Mutating a nanobody against a GntR-type helix-turn-helix protein

The target, an HTH gntR-type domain-containing protein from Acinetobacter, had this sequence: MAFQYQILANQIAKKIRSGEIQPNQKLNSLRIFSKNHNISMTTAKACYELLESQGLIFVKYKSGYFVRTNQEQIRNKSVFQFILNSYHIQEK

The starting nanobody had this one: EVKLVESGGGLVQPGGSLRLSCAASGSISSLVVVGWYRQTPGKQRDLVADILSRGLIVYGDSVKGRFTISRDNTKNTVYLQMNSLKPEDTAVYYCYGLDRDGREYWGQGTQVTVSS

Structure prediction before any mutation:
């Protein structure tokens, strides 16, 4: 819902860190990602921009979005757990 | 480390406007997300608005078209312009930041009350 793009980004980050989505693997286009998750294009863009700003993915001109290599990813060790905890722990 | 301090909350009549400010003690340009969240008693914090580092803005559905978020990196400040306020907008509003390493920063909150 309100945190939808952050939740989706964390799920993808977990798959990248576990190796389920491998380095240099191509991600779905924003259009396909939006359709598959039944989310707006704005939410899809926010999800991918968050992943990119955290150094997990990059855009290749005219080719799409790709997972960065492990050496490029080493700096982002806790992002998935931290965002997920914030979503579940936010109470009065 | 970044510290966030909100100001501008208060009591306003339905249909009125308020502008919230969030002053940062560290550089907000180092944050990958800056934004505003709100919480009513007994409920989870809801997204009001986020600005991502490249300028993409995400609004909560209930405030879209009425609220505008902006940032001024030279003043280290994030703003929330709230127009056409409704009683449902009554909440504590929190300034929020997320850095590249995933660390979250929250302000102490400012109360906004929309009532006749």
């Amino acid at each position: 819902m309100a945190f939808q793009y952050q939740i989706l980004a964390n799920q993808i980050a977990k798959k990248i860190r576990s190796g389920e989505i491998q380095p240099n693997q191509k991600l779905n286009s924003l259009r396909i990602f939006s359709k598959n998750h039944n989310i707006s294009m704005t939410t899809a863009k926010a999800c991918y921009e968050l992943l990119e700003s955290q150094g997990l993915i990059f855009v290749k001109y005219k080719s799409g979005y790709f997972v960065r290599t492990n050496q490029e990813q080493i700096r982002n060790k806790s992002v998935f757990q931290f965002i997920l905890n914030s979503y579940h722990i936010q109470e009065k | 480390e970044v510290k966030l301090v909100e100001s501008g909350g208060g009591l306003v009549q339905p249909g009125g406007s308020l502008r919230l400010s969030c002053a940062a003690s560290g550089s907000i340009s180092s944050l990958v997300v800056v934004g505003w969240y709100r919480q009513t008693p007994g409920k989870q914090r809801d997204l009001v608005a986020d600005i991502l580092s490249r300028g993409l803005i995400v609004y909560g559905d209930s405030v879209k078209g009425r609220f505008t978020i902006s940032r001024d990196n030279t003043k280290n400040t994030v703003y929330l312009q709230m127009n056409s306020l409704k009683p449902e907008d009554t909440a504590v509003y929190y300034c929020y930041g997320l850095d590249r390493d995933g660390r979250e920063y929250w302000g102490q909150g400012t109360q906004v009350t929309v009532s006749s």

Residues are numbered sequentially along each chain, not by an antibody scheme. Every structure and binding outcome here was computed, not measured.

Let's begin with the site. The binder's framework residues Tyr37 and Leu47 sat near the target's N-terminus, against Phe3. In CDR2, Asp50 hydrogen-bonded to the target's Tyr5, while Leu52, Leu56 and Val58 covered a helical surface made of Tyr5, Lys45, Ala46 and Glu49. The binder's Arg54 formed a salt bridge with the target's Glu52. Val32 in CDR1 rested on the target's Ser53, and Arg100 in CDR3 hydrogen-bonded to that serine's backbone. Each design was compared with the parent sequence, meaning the best one so far.

Binding was first evaluated for V58T+E104M, which was predicted to hurt it. The binder's Val58 had packed against the target's Tyr5, and its Glu104 had only grazed the target's Ser86. No reliable pose emerged. A hydroxyl may suit that aromatic contact less than a methyl does, but the two mutations were not separated.

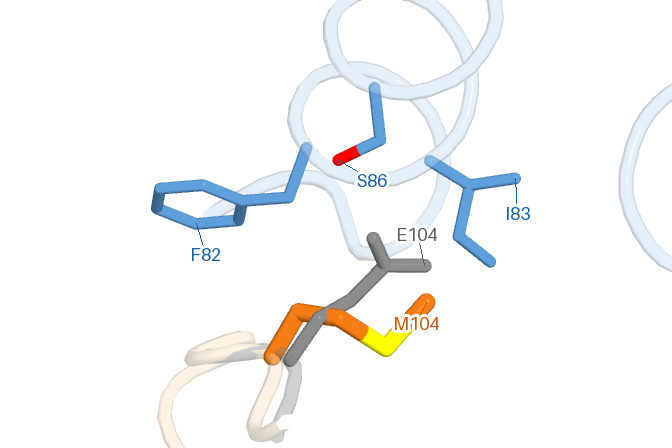
E104M near the target's Phe82, Ile83 and Ser86, with the old side chain gray, the new one orange and target residues blue. Dashes in these pictures mark polar contacts in a single prediction; the description keeps to bonds found in a majority of the models.

G102T left the binder's predicted hold about as it was. The CDR3 glycine had brushed the target's Phe82, and in a shifted pose the threonine brushed its Gln54. One marginal contact replaced another, and the parent sequence stayed.

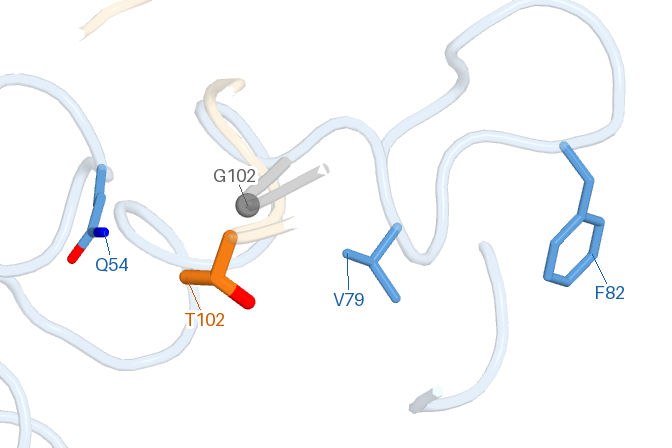
G102T with the target's Gln54, Val79 and Phe82.

Under V32H+R103K, the modelled interface became much weaker. No convincing complex formed. The binder's Arg103 had hardly reached the target's Phe82, whereas its Val32 had packed on the target's Ser53, so the larger, polar histidine is the likelier suspect.

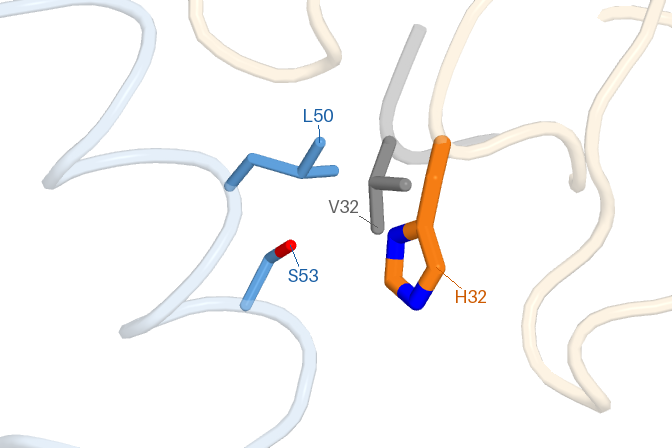
V32H with the target's Leu50 and Ser53.

Relative to the parent sequence, D101I seemed to favor complex formation in the prediction. The CDR3 aspartate had no stable partner, and the isoleucine lightly touched the target's Phe80. Trading an unpaired charge for a hydrocarbon near an aromatic ring may have helped, though so faint a contact explains little. D101I was carried forward.

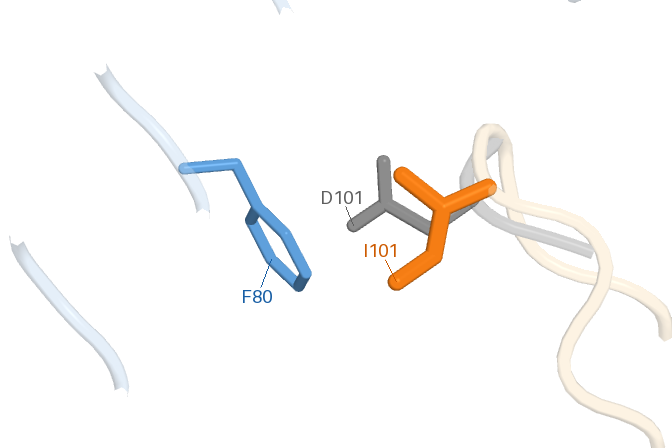
D101I near the target's Phe80, with the old binder laid onto the new pose.

With V32T+R54N+D99N+R100Q, predicted binding was far down. No dependable pose remained. Previously, the binder's Val32 had met the target's Ser53, its Arg54 had paired with the target's Glu52, and its Arg100 and, more faintly, Asp99 had touched the target's Gln54. Asparagine cannot make a salt bridge, but that was only one possible cost.

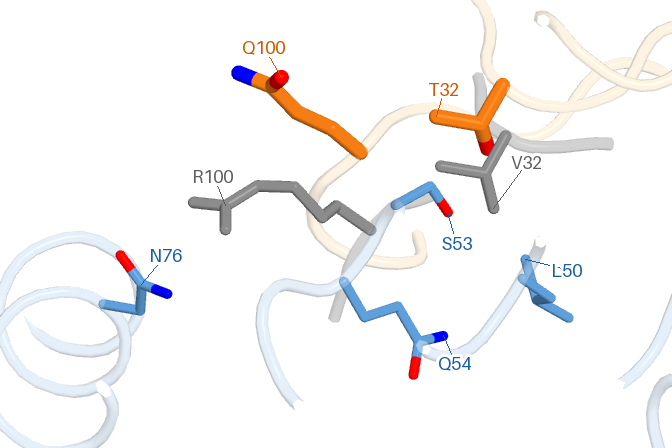
R100Q and V32T with the target's Leu50, Ser53, Gln54 and Asn76.

Binding was next evaluated for I57K+L98M+D99T+G102S, which was predicted to help it. The binder's Ser102 hydrogen-bonded to the target's Gln54, which glycine had only skimmed. Met98 traded leucine's packing on the target's Leu50 for light contacts with Gln6, Leu50 and Gln54. The binder's positions 57 and 99 stayed marginal, and its Tyr96 lost a hydrogen bond to the target's Gln6. The serine's bond is an appealing explanation, but it was not isolated. All four mutations entered the parent sequence.

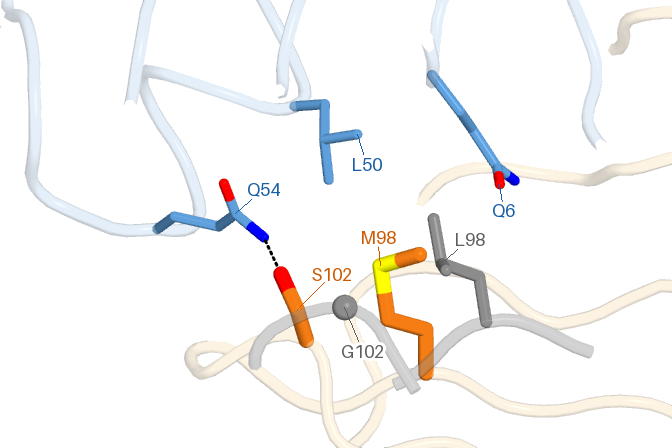
L98M and G102S with the target's Gln6, Leu50 and Gln54.

I101Y+Y105M loosened the predicted hold. The binder's Ile101, by then against the target's Val79, gave way to a tyrosine against Phe80 and Leu84, while position 105 had no lasting contact either way. The binder's Tyr96 regained its bond and Met98 packed on the target's Leu50, but Arg100 lost its hydrogen bond to the target's Ser53 backbone. Perhaps accommodating the ring disturbed the loop.

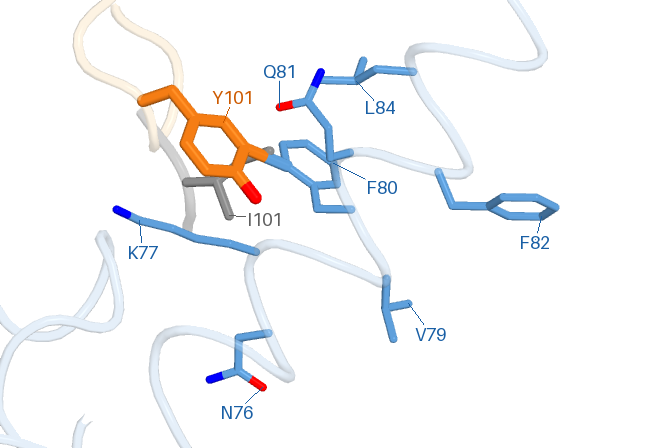
I101Y with target residues including Val79, Phe80 and Leu84.

Under R54K+T99V+R100T+R103K, the computed interface became far weaker. The binder's Lys54 kept the salt bridge to the target's Glu52, and positions 99 and 103 remained peripheral. The short Thr100, however, lost arginine's hydrogen bonds to the target's Ser53 and Gln54. The pose moved, and the binder also lost Ser102's hydrogen bond and Leu52's contact with the target's Glu49. Keeping the charge pair was evidently not enough.

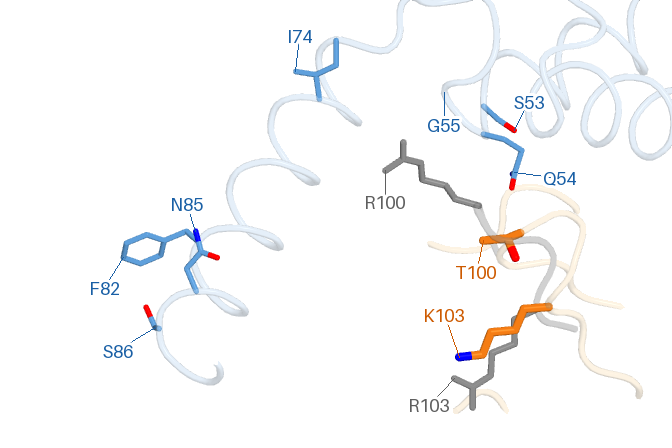
R100T and R103K with target residues including Ser53, Gln54 and Phe82.

L52V+Y96L+S102N+R103A seemed strongly to disfavor the modelled complex. The binder's Leu52 had covered the target's Tyr5, Ala46 and Glu49, while valine met Tyr5 and Leu50, and the nearby Arg54 lost its salt bridge. The binder's Asn102 still bonded to the target's Gln54, and positions 96 and 103 had little contact to lose. I would suspect that the shorter valine reseated CDR2.

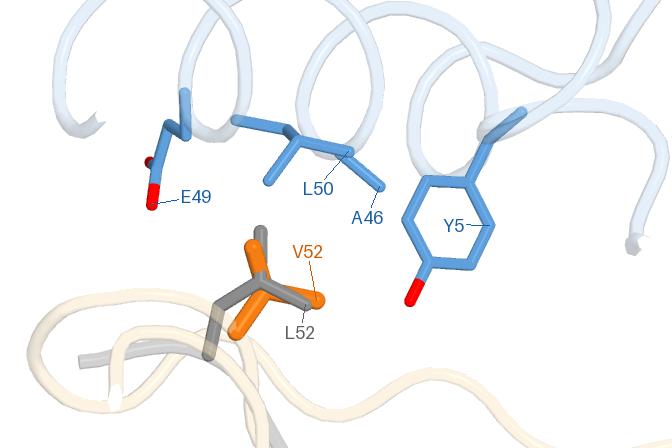
L52V with the target's Tyr5, Ala46, Glu49 and Leu50.

With S53L+Y96N, predicted binding was up. The binder's Ser53 had grazed the target's own Ser53, and its Tyr96 had grazed the target's Gln6. Neither replacement made a steady contact, and the binder's Tyr37 stopped packing on the target's Phe3. The contacts do not explain this gain. Both mutations joined the parent sequence.

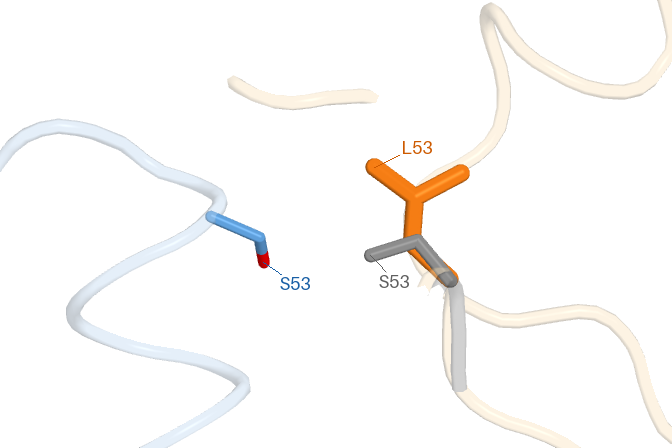
The binder's S53L near the target's Ser53.

Binding was then evaluated for V33T+T99L, which was predicted to hurt it badly. The binder's Val33 had lightly touched the target's Tyr5, Gln6 and Leu50, and threonine packed on Tyr5. Position 99 still only skimmed the target's Gln54. Contacts appeared around the target's N-terminus, but the binder's Leu56 left the target's Glu49 and Ser102 lost its hydrogen bond. Those losses may have outweighed the gains.

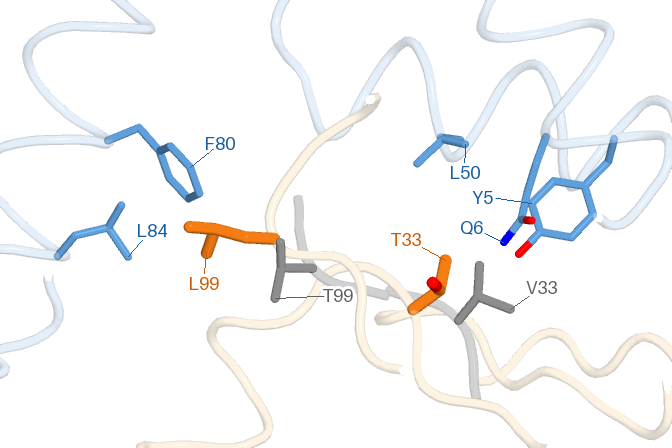
V33T and T99L with the target's Tyr5, Gln6, Leu50, Phe80 and Leu84.

D50F+M98L+R100Y+S102Y left the predicted hold far looser. No credible pose was found. In the parent sequence, the binder's Asp50 lay against the target's Phe3 and Tyr5 and hydrogen-bonded to Tyr5 and Gln6, bonds that a phenyl ring cannot make. The binder's Met98 and Arg100 had made only light contacts, but Ser102 had bonded to the target's Gln54, so blame cannot be assigned.

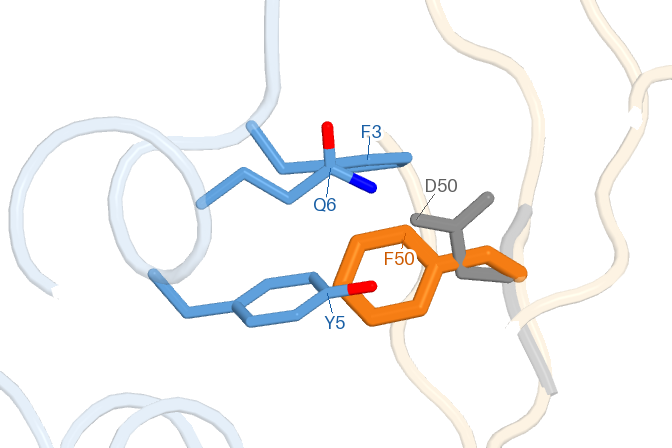
D50F with the target's Phe3, Tyr5 and Gln6, the variant laid onto the earlier design's pose.

Under V32A+V58I, the modelled interface became weaker. The binder's Ile58 kept valine's contacts with the target's Phe3 and Tyr5 and added Thr42 and Ala46. Its Ala32, though, only brushed the target's Leu50 and Ser53, having given up valine's packing on the serine. Either that loss mattered more, or the isoleucine's extra contacts reflected crowding.

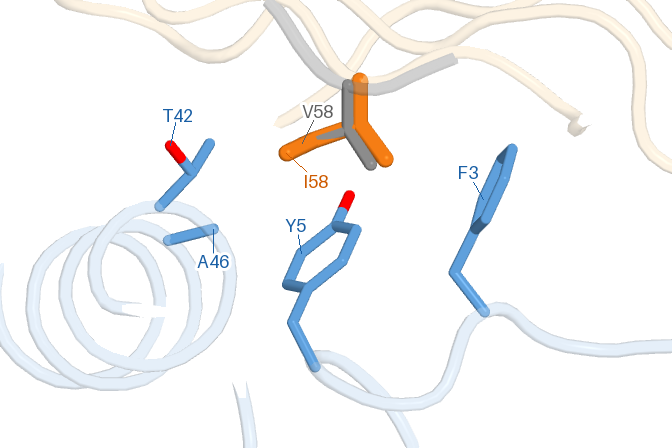
V58I with the target's Phe3, Tyr5, Thr42 and Ala46.

D50L+S102H seemed to disfavor complex formation heavily in the prediction. There was no trustworthy pose to inspect. Leucine resembles aspartate in shape but cannot hydrogen-bond to the target's Tyr5 and Gln6. Histidine also replaced the serine bonded to the target's Gln54, so either mutation could have contributed.

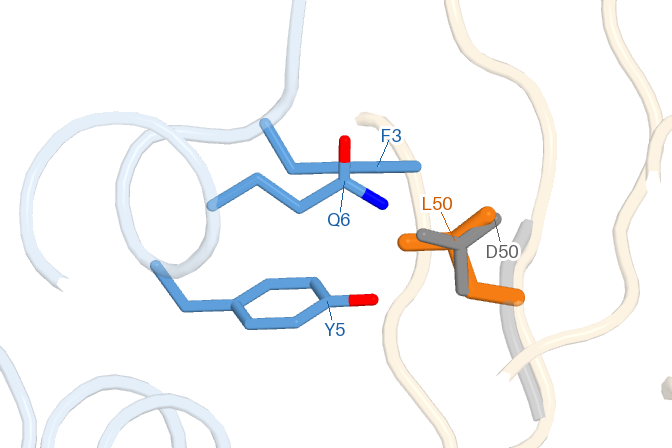
D50L with the target's Phe3, Tyr5 and Gln6, the variant laid onto the earlier design's pose.

With L52F alone, predicted binding was sharply down. The ring kept leucine's contacts with the target's Tyr5 and Ala46 and added Glu49 and Leu50. But the binder's Leu47 came away from the target's Met1 and Ala2, and its Asp50 stopped packing on the target's Phe3. The extra bulk probably pried the neighboring surface apart. Taken with the valine design, this suggests a close fit for leucine.

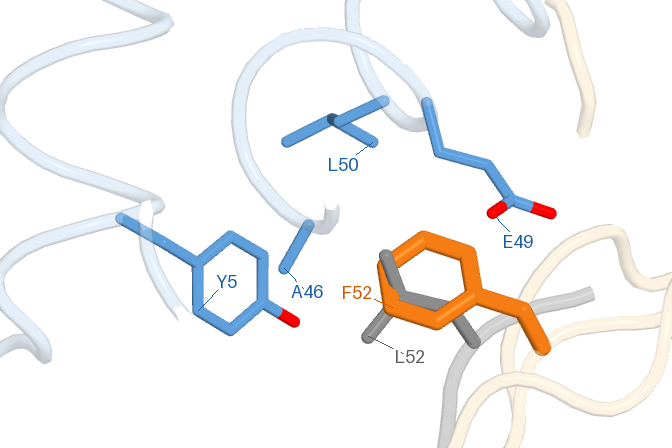
L52F with the target's Tyr5, Ala46, Glu49 and Leu50.

Binding was evaluated for V32S+V33M+D50Y+Y59A, which was predicted to hurt it severely. The complex had no well-defined pose. These mutations replaced the binder's Val32, packed on the target's Ser53, and its hydrogen-bonding Asp50, along with Val33 and Tyr59, which had made only glancing contacts. No single cause can be drawn from this design.

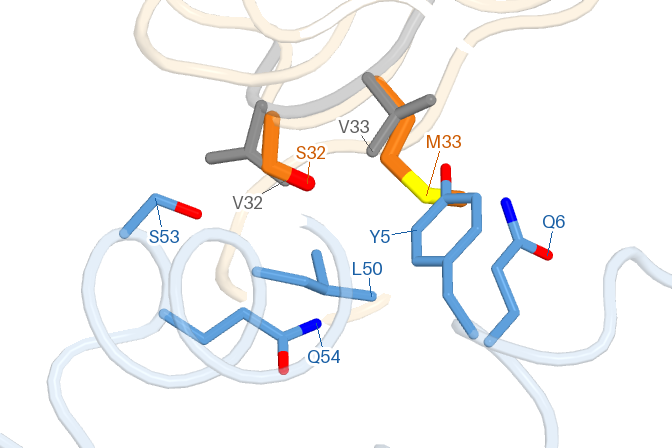
V33M and V32S with the target's Tyr5, Gln6, Leu50, Ser53 and Gln54, the variant laid onto the earlier design's pose.

L53S+M98L+T99D+I101D made the expected hold looser. Each mutation restored a starting residue. The binder's positions 53, 98 and 99 made only faint contacts, while Asp101 hydrogen-bonded to the backbone of the target's Ser78, where isoleucine had by then no steady partner. The contacts do not account for the decline, though it agrees with the earlier preference for isoleucine over aspartate.

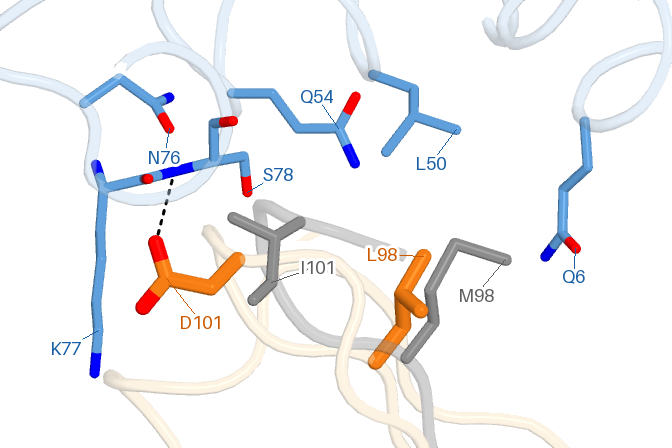
I101D and M98L with target residues including Leu50, Gln54 and Ser78.

Under D50Y alone, the predicted interface became far weaker. Again no reliable pose formed, and this time one mutation was responsible. Tyrosine can hydrogen-bond, but its hydroxyl sits at the end of a long, rigid ring. With the phenylalanine and leucine designs, this suggests that the space beside the target's Phe3, Tyr5 and Gln6 suits a short hydrogen-bond acceptor.

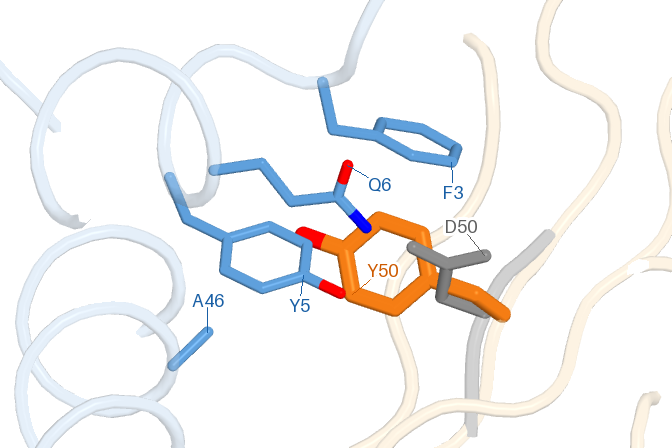
D50Y with the target's Phe3, Tyr5, Gln6 and Ala46, the variant laid onto the earlier design's pose.

Relative to the parent sequence, R54S+S102G seemed greatly to disfavor the computed complex. The binder's Ser54 hydrogen-bonded to the target's Glu49 in place of arginine's salt bridge to Glu52, and Gly102 had no side chain to offer the target's Gln54. A new bond from the binder's Arg100 to the target's Asn76 backbone apparently did not compensate.

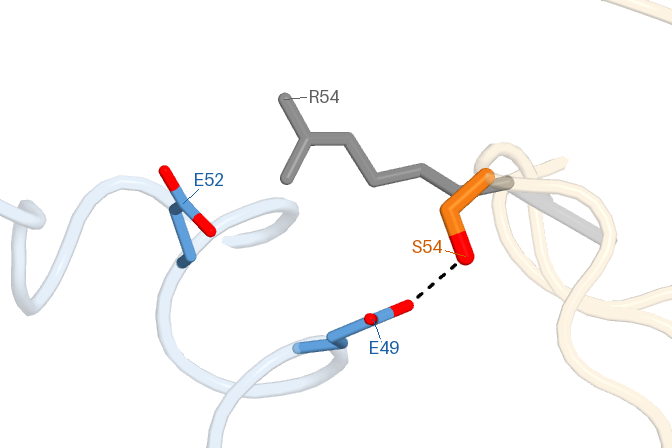
R54S with the target's Glu49 and Glu52.

The best design overall was therefore the one reached with S53L+Y96N, which also carried D101I and I57K+L98M+D99T+G102S. Its modelled interface was confident, and it was predicted to bind far better than the starting nanobody.

Its sequence was: EVKLVESGGGLVQPGGSLRLSCAASGSISSLVVVGWYRQTPGKQRDLVADILLRGLKVYGDSVKGRFTISRDNTKNTVYLQMNSLKPEDTAVYYCNGMTRISREYWGQGTQVTVSS

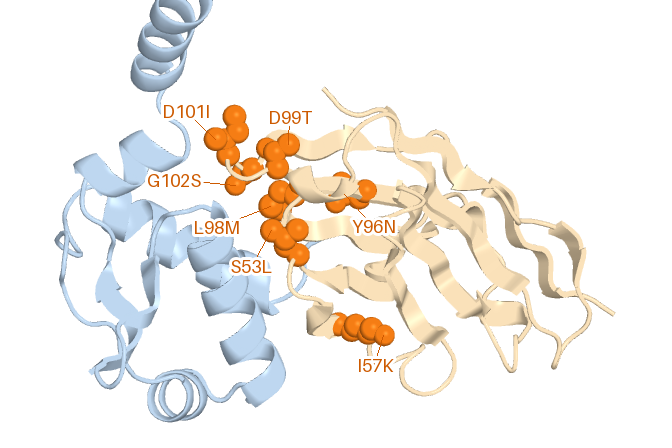
The whole final complex, with the target pale blue, the binder pale orange and side chains that differ from the start as orange spheres.

So what does this target want? The predictions favored a short acceptor, aspartate, at binder position 50, facing the target's Tyr5 and Gln6. Around it they favored moderate aliphatic side chains: the binder's Leu47 against the target's N-terminus, Val58 on Phe3 and Tyr5, Leu52 on Tyr5 and Ala46, Leu56 along Lys45, Ala46 and Glu49, and Val32 on Ser53. Of these, only Leu52 was tested alone, and Leu47 and Leu56 were never varied.

The favored polar partners were the binder's Arg54 for the target's Glu52 and Ser102 for its Gln54. Keeping Arg100 also looked prudent, despite its light final contacts, though support for all three came from combined mutations. At position 101, isoleucine was preferred to aspartate. The predictions argued against aromatic bulk at binder positions 50 and 52, against shrinking Val32 or making it polar, and against accepting new contacts at the expense of established ones.